Interviewer: The target is a bacterial SUF system FeS cluster assembly SufBD core domain-containing protein.

Target sequence: MLSIAVASSGQHQDAGAKMYHLAPRTTSKITSKSISRDGGRASYRGLVSISPRAKEARSRVVCDALIMDAKSRSDTYPTNRVLNNEVILEHEAYVSKIGVEQLYYLMSRGMSEAEAQTLIVRGFLEPVVGELPMEYAVELNRLVKLEMEGSVG

Starting minibinder: GIPMRLSGRPKRLEAWYEKRRNELVVSVKAGNVTTEFIYPVPPDISDEEAARKLRRNAREIAAQFGLDRLTEERDYDDPNRWLRLTLQ

Here is the predicted structure of the unmutated complex.
Amino acid sequence: MLSIAVASSGQHQDAGAKMYHLAPRTTSKITSKSISRDGGRASYRGLVSISPRAKEARSRVVCDALIMDAKSRSDTYPTNRVLNNEVILEHEAYVSKIGVEQLYYLMSRGMSEAEAQTLIVRGFLEPVVGELPMEYAVELNRLVKLEMEGSVG
Amino acid sequence: GIPMRLSGRPKRLEAWYEKRRNELVVSVKAGNVTTEFIYPVPPDISDEEAARKLRRNAREIAAQFGLDRLTEERDYDDPNRWLRLTLQ
């Protein structure tokens, strides 16, 4: 399961996958990437639920948030509800702010701020985009570019 | 059983009796991730036995994270969650 959200000025984007483990030795993997910019807010409220019968279930959740400026916010609150303790739950949560030195370096090489920010966002998304079928990856890159340029047409 | 793995080390565990739902809840937070362990109890369980089970279950989970200092709080204005524990 993959979730990508971009929240810009005046936007509050909510994301959240719900995964229910109902049988023994079931597995799940959730990757959530979010970007917030220009005062936008991105939230993740995912749930992994482990039923009493789901012994030896395994779930891995990775939540990555990229905050593009000081006015922007990321609220990531994943929850596990566990009714069988014989499980493996692996949760990684990362919140990163855009590197000011990296941004200025790219701009010193002739990029506009918007171009430099778009490049950084594409790098942040690259591990996930590389796992998509080509048609989906092309469309996702197009939508990210449009959102980063502020053109919502 | 296979132990739980969390990416951060919890510094605090909270537990409470959810009387209306016949559940004991033990909750840990590691970074922004909340994990609730749910222990069903019979609807006719006594408050004393519920408290004993809550303490036992909370200590078992807390031990996995090295939390051993128990604080009990009783709230007479909240009959649903009249018993709450904190381990640190």

Designer: All structures and binding changes here are computed, reflecting how a prediction model judges each variant's interface, with nothing measured.

Interviewer: The first round changes the binder by M4→Q, L6→Q and Y39→V. In its first strand, M4 rests against target L89 and L6 has no lasting contact; in its fourth, Y39 hydrogen-bonds to target N85. What happens?

Designer: The variant scores far below the starting design, which remains the reference. The model cannot place it reliably. Making two hydrophobic strand residues polar and removing the tyrosine's hydroxyl could each contribute.

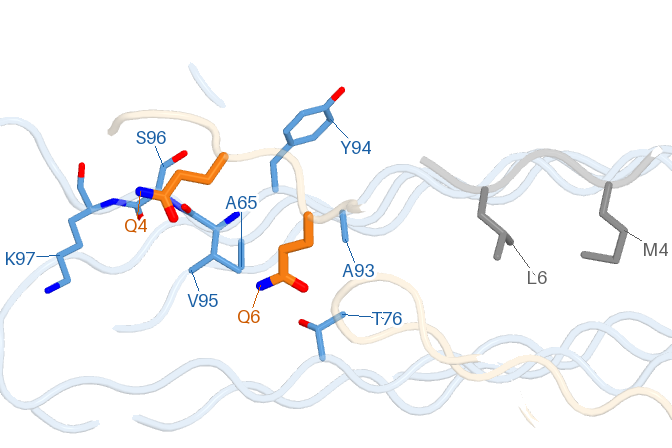
M4→Q and L6→Q, overlaid on the earlier pose near target T76 and A93 to K97, with old side chains gray, new ones orange and target residues blue. Dashes in these pictures mark polar contacts in a single prediction; the description keeps to bonds found in a majority of the models.

Interviewer: Next come E23→Q, T34→E and I38→F. E23 grazes target R81, T34 makes backbone hydrogen bonds with target P78 and N80, and I38 pairs with target V82 while touching L83.

Designer: Predicted affinity decreases sharply, again without a trustworthy pose, so the reference stays. A new charge or a bulky ring might disturb strand pairing, but the causes cannot be separated.

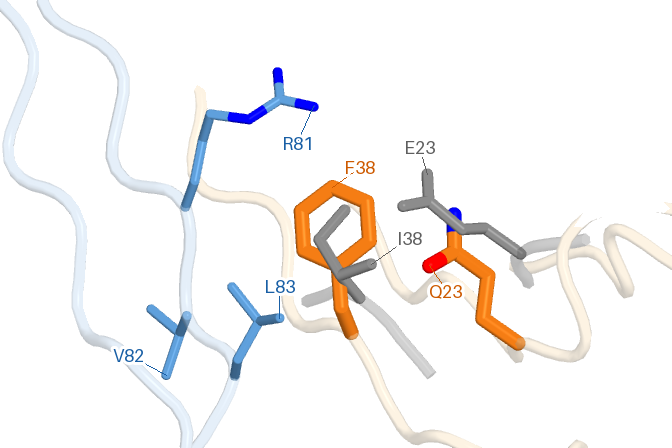
I38→F and E23→Q beside target R81, V82 and L83.

Interviewer: What about P3→E, G8→M and Y76→P? P3, in the first strand, brushes target V87 and I88; the other two are loop residues without persistent target contacts.

Designer: This outperforms in silico and becomes the reference. E3 forms a backbone hydrogen bond with target L89, while M8 and P76 make no stable contact. Proline lacks the amide hydrogen used in strand pairing, so replacing P3 plausibly helps, though it is not tested alone.

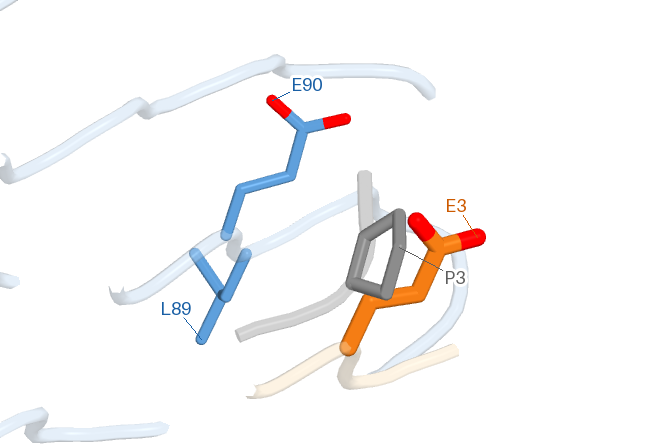
P3→E near target L89 and E90, with the old binder overlaid on the new pose.

Interviewer: Then M4→I, V33→H and E36→D. In this reference, M4 skims target H91, loop residue V33 lies against target T76, P78 and A93, and E36 pairs with the target backbone at P78 and N80.

Designer: The model predicts better binding, and all three carry forward. I4 meets target L89, H33 hydrogen-bonds to target T76 and still touches A93, and D36 keeps the pairing while contacting target T79. Binder N32 also reaches target D75, and binder E60 bonds to target N85. Isoleucine's strand preference and histidine's polar ring may both help.

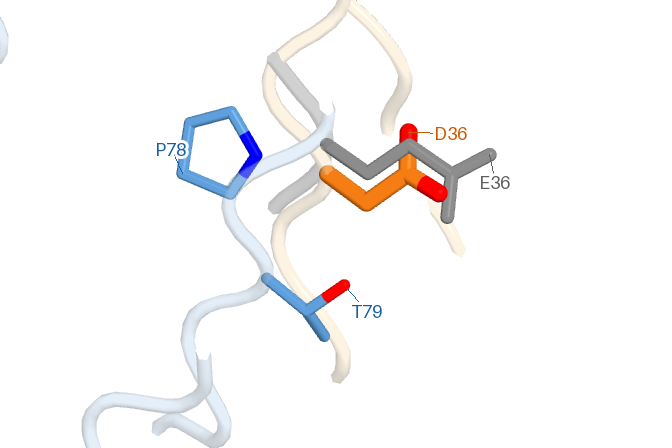
E36→D beside target P78 and T79.

Interviewer: How do I2→P, L6→F and V26→L fare? I2 touches target V82, N85 and V87, with a backbone bond to N85. L6 leans on target H91, and V26 has no regular partner.

Designer: They score level with the reference, which stands. P2 gives up the backbone bond and sits against target N85 and L89, F6 still meets H91, and L26 finds no partner. Binder T35 loses target H91, and the E60 bond goes. Gains and losses may cancel.

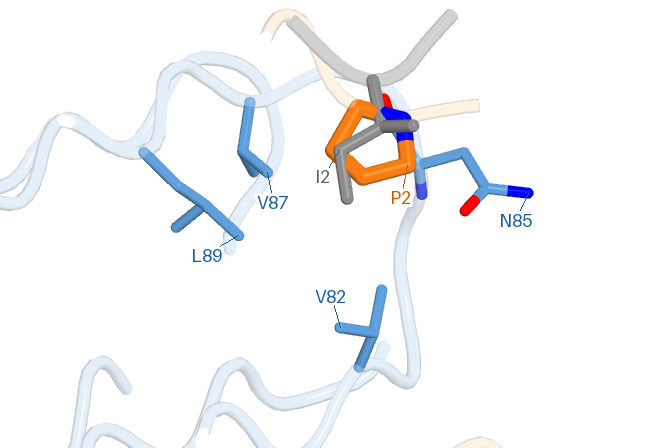
I2→P among target V82, N85, V87 and L89.

Interviewer: Now I2→P comes with T35→P and F65→L. I2 has the same neighbors, T35 in the fourth strand touches target P78 and H91, and helix residue F65 makes no lasting target contact.

Designer: Predicted affinity increases, making this the reference. P2 again meets target N85 and L89, P35 retains H91, and L65 stays off the interface. Binder M8 gains target A93, while the E60 bond disappears. Since P2 brings no net gain in the previous combination, stiffening by P35 or an internal effect of L65 may matter.

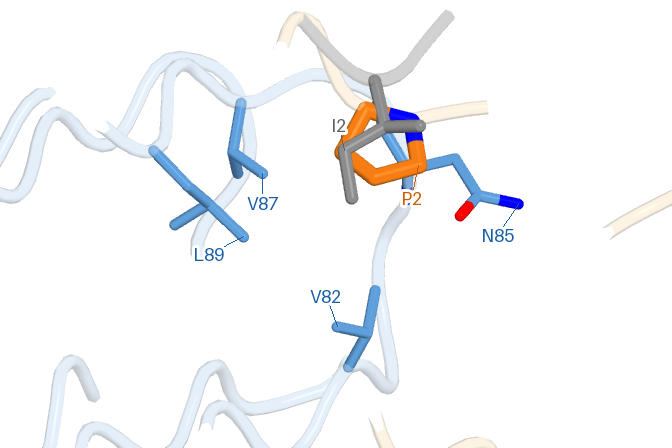
I2→P with target V82, N85, V87 and L89.

Interviewer: What of P42→S in a loop, with A58→L and Q64→S in the helix? None consistently touches the target.

Designer: Predicted binding is essentially unchanged, and the reference holds. The new residues also stay clear of the target, which probably explains it. Added contacts elsewhere, including binder H33 with target C63, bring no benefit.

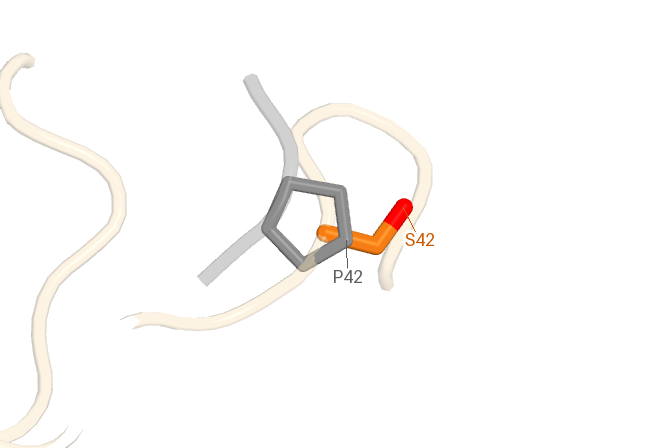
P42→S, with no target residue close enough to draw.

Interviewer: Suppose L6→F, V26→L and A58→L go together. Of the old residues, only L6 contacts the target, at H91.

Designer: That combination underperforms in silico and is dropped. F6 keeps H91 and the leucines make no target contact, but binder I4 loses target L89, despite gains elsewhere. Each substitution has appeared in a neutral round, so perhaps the larger side chains together crowd the binder and shift its first strand.

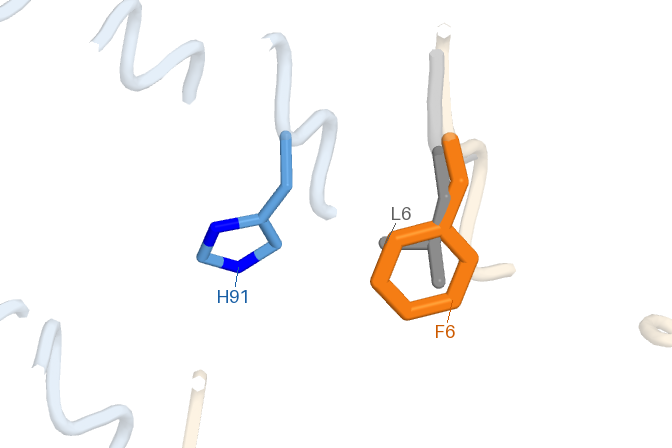
L6→F beside target H91.

Interviewer: Next are E3→F, D36→N and P40→D. E3 pairs with target V87 and L89 and touches I88, D36 pairs with target P78 and N80, and P40 rests on target R81 and L83.

Designer: The variant is about as likely to bind, by the model, so the reference stays. F3 and N36 preserve the pairing, and D40 keeps L83 while forming a salt bridge with target R81. That bridge yields no net gain, perhaps because exposed charges are already well hydrated.

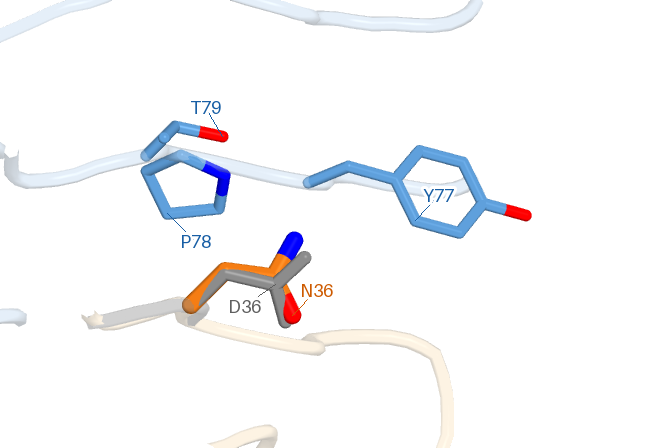
D36→N near target Y77, P78 and T79.

Interviewer: And I4→M, H33→V and D36→E, restoring the starting residues? I4 contacts target L89, H33 bonds to target T76 and touches P78 and A93, and D36 has its backbone pairing.

Designer: Binding is predicted to be worse, so the reference keeps I4, H33 and D36. M4 only grazes target L89 and H91, and V33 touches the same residues without the hydrogen bond. E36 still pairs, which points toward positions 4 and 33 as the likelier causes.

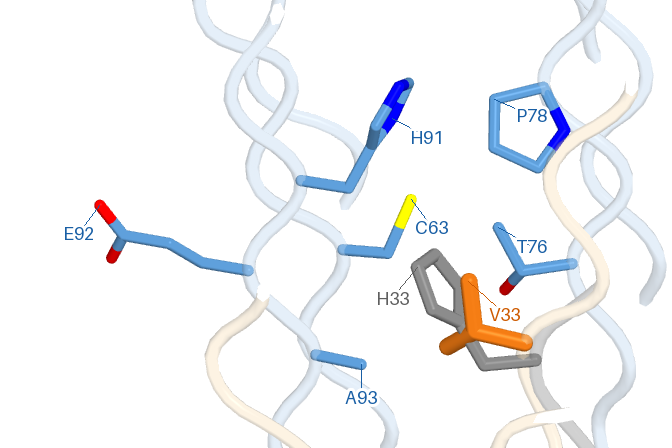
H33→V among target C63, T76, P78 and H91 to A93.

Interviewer: What about I4→V, M8→H and H33→G? I4 and H33 have the contacts just described, and M8 lies against target A93.

Designer: This scores below the reference and is set aside. V4 hardly reaches target L89, and G33 only skims target T76, although H8 bonds to the target backbone at A93. Binder N32 loses its bonds to target S74 and T76, and binder T34 loses target Y77. Glycine may loosen that loop, and valine seems too short.

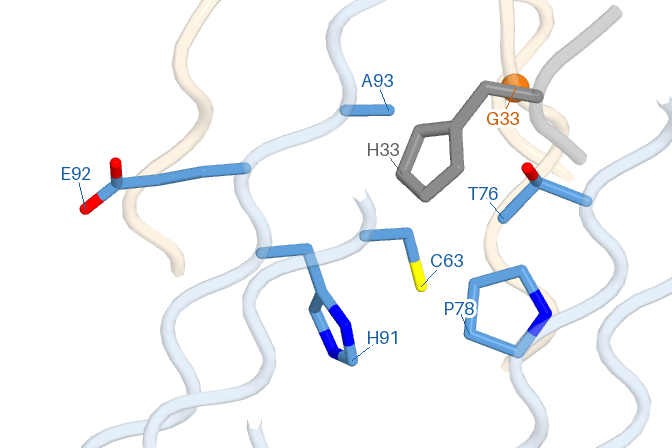
H33→G among target C63, T76, P78 and H91 to A93.

Interviewer: Then R5→K, L6→F and S7→N. R5 pairs with target L89 and H91, touches I88, forms a salt bridge with E90 and sits near the like-charged R58. L6 meets target H91, while S7 bonds to the target backbone at H91 and A93 and touches E92.

Designer: Predicted affinity holds steady, as does the reference. K5 loses the salt bridge but keeps the other contacts, and F6 and N7 keep theirs. Backbone pairing seems to matter more here than the bridge.

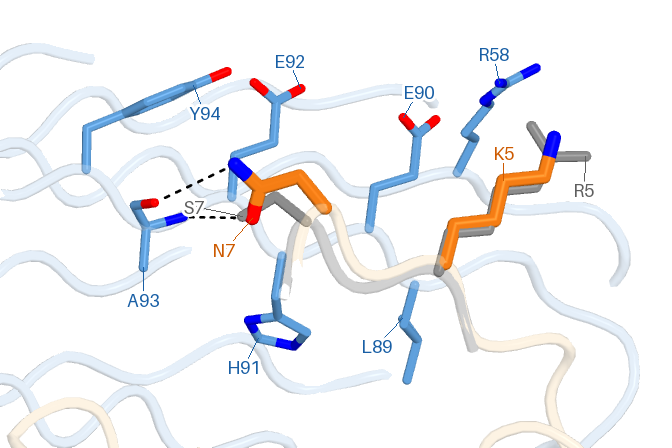
R5→K and S7→N near target R58 and L89 to Y94.

Interviewer: How about P2→N, E3→N and N32→K? P2 touches target N85 and L89, E3 pairs with target V87 and L89, and N32 bonds to the target backbone at S74 and T76.

Designer: By the model, this is less likely to bind, and it is not kept. N2 gains a backbone bond with target N85 but loses L89, and N3 still pairs. K32 keeps the T76 bond and touches target D75 but loses S74, while binder R5 loses target I88. Weaker nonpolar contact or the missing S74 bond could be responsible.

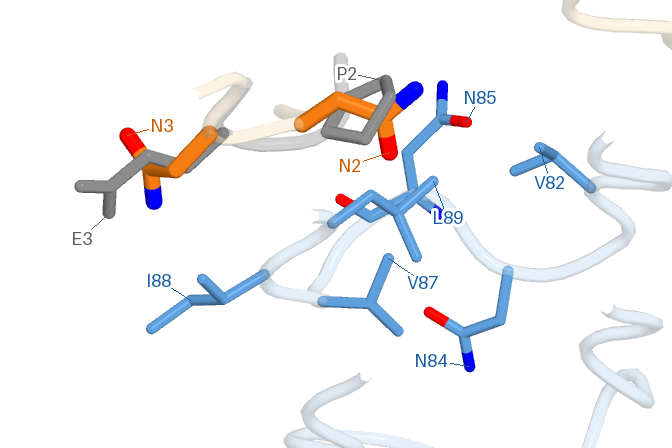
E3→N and P2→N near target V82, N84, N85 and V87 to L89.

Interviewer: What do E3→Q, R5→K and L6→M do? E3 and R5 pair along target V87 to H91, R5 also bridges to target E90, and L6 rests on H91.

Designer: They make little predicted difference, and the reference remains. Q3 and K5 retain the pairing. K5 loses both the bridge and the proximity to target R58, possibly offsetting effects, and M6 just brushes H91. These positions appear tolerant.

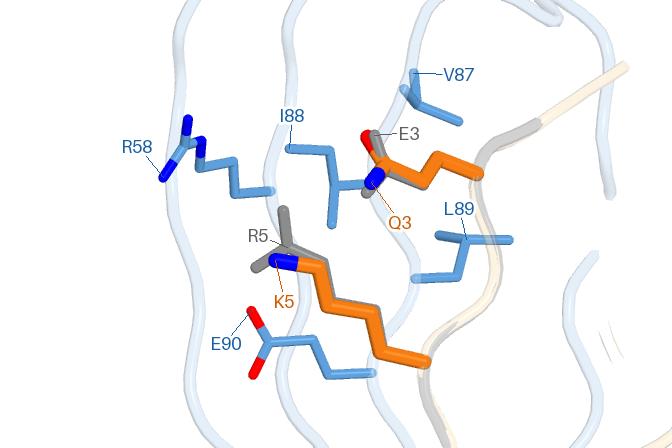
R5→K and E3→Q near target R58 and V87 to E90.

Interviewer: And D36→S, I38→M and P40→T? D36 pairs with target P78 and N80, I38 pairs with target N80 and V82 and touches T79, and P40 contacts target R81 and L83.

Designer: The variant scores on a par with the reference and does not replace it. S36 adds a hydrogen bond to target T79 and M38 reaches target R81, while T40 only grazes L83. The backbone pairing survives, probably explaining the even result.

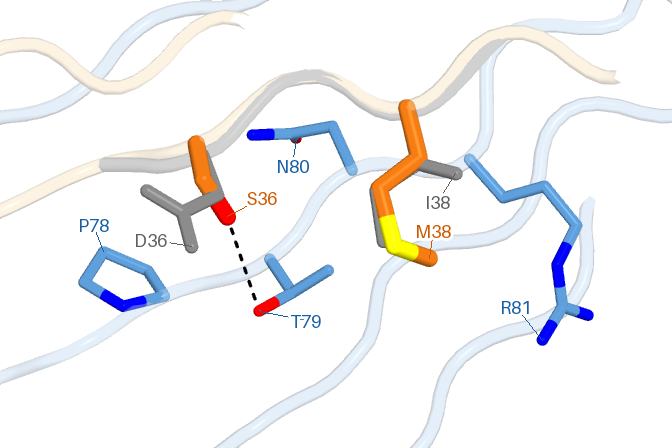
I38→M and D36→S beside target P78 to R81.

Interviewer: Which design is best overall?

Designer: The reference from round six, predicted to bind far better than the start, with a confidently modelled interface. It carries I2→P, P3→E, M4→I, G8→M, V33→H, T35→P, E36→D, F65→L and Y76→P.

Final sequence: GPEIRLSMRPKRLEAWYEKRRNELVVSVKAGNHTPDFIYPVPPDISDEEAARKLRRNAREIAAQLGLDRLTEERDPDDPNRWLRLTLQ

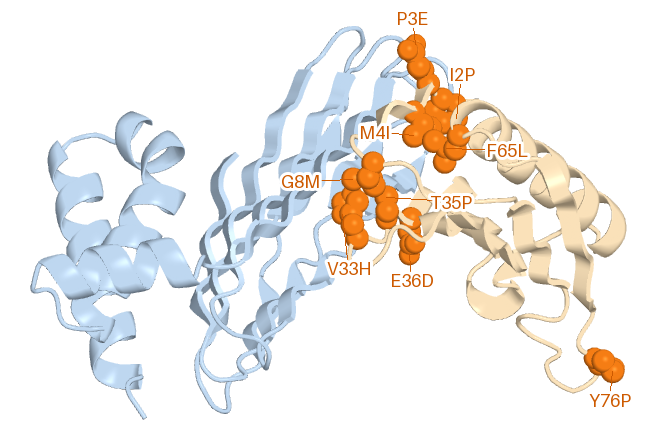
The final complex, with the target pale blue, the binder pale orange and side chains that differ from the start as orange spheres.

Interviewer: What does this target want from a binder?

Designer: The predictions favor backbone pairing along two target stretches: binder positions 3 to 7 with target V87 to A93, and binder 32 to 38 with target S74 to V82. Although substitutions always come in groups, they point to isoleucine at 4 against target L89, histidine at 33 bonding to target T76, and asparagine at 32 reaching the target backbone. Prolines suit 2 and 35, beside target L89 and H91 respectively, and position 6 accepts several hydrophobic side chains.

Positions 3, 5, 7, 36 and 40 tolerate some variety while the pairing holds, and salt bridges show no clear advantage. The predictions argue against proline at 3, methionine or valine at 4, valine or glycine at 33, and enlarging 6, 26 and 58 together. They also suggest caution with glutamines at 4 and 6, glutamate at 34 and phenylalanine at 38, all seen only in combinations that lose a reliable pose.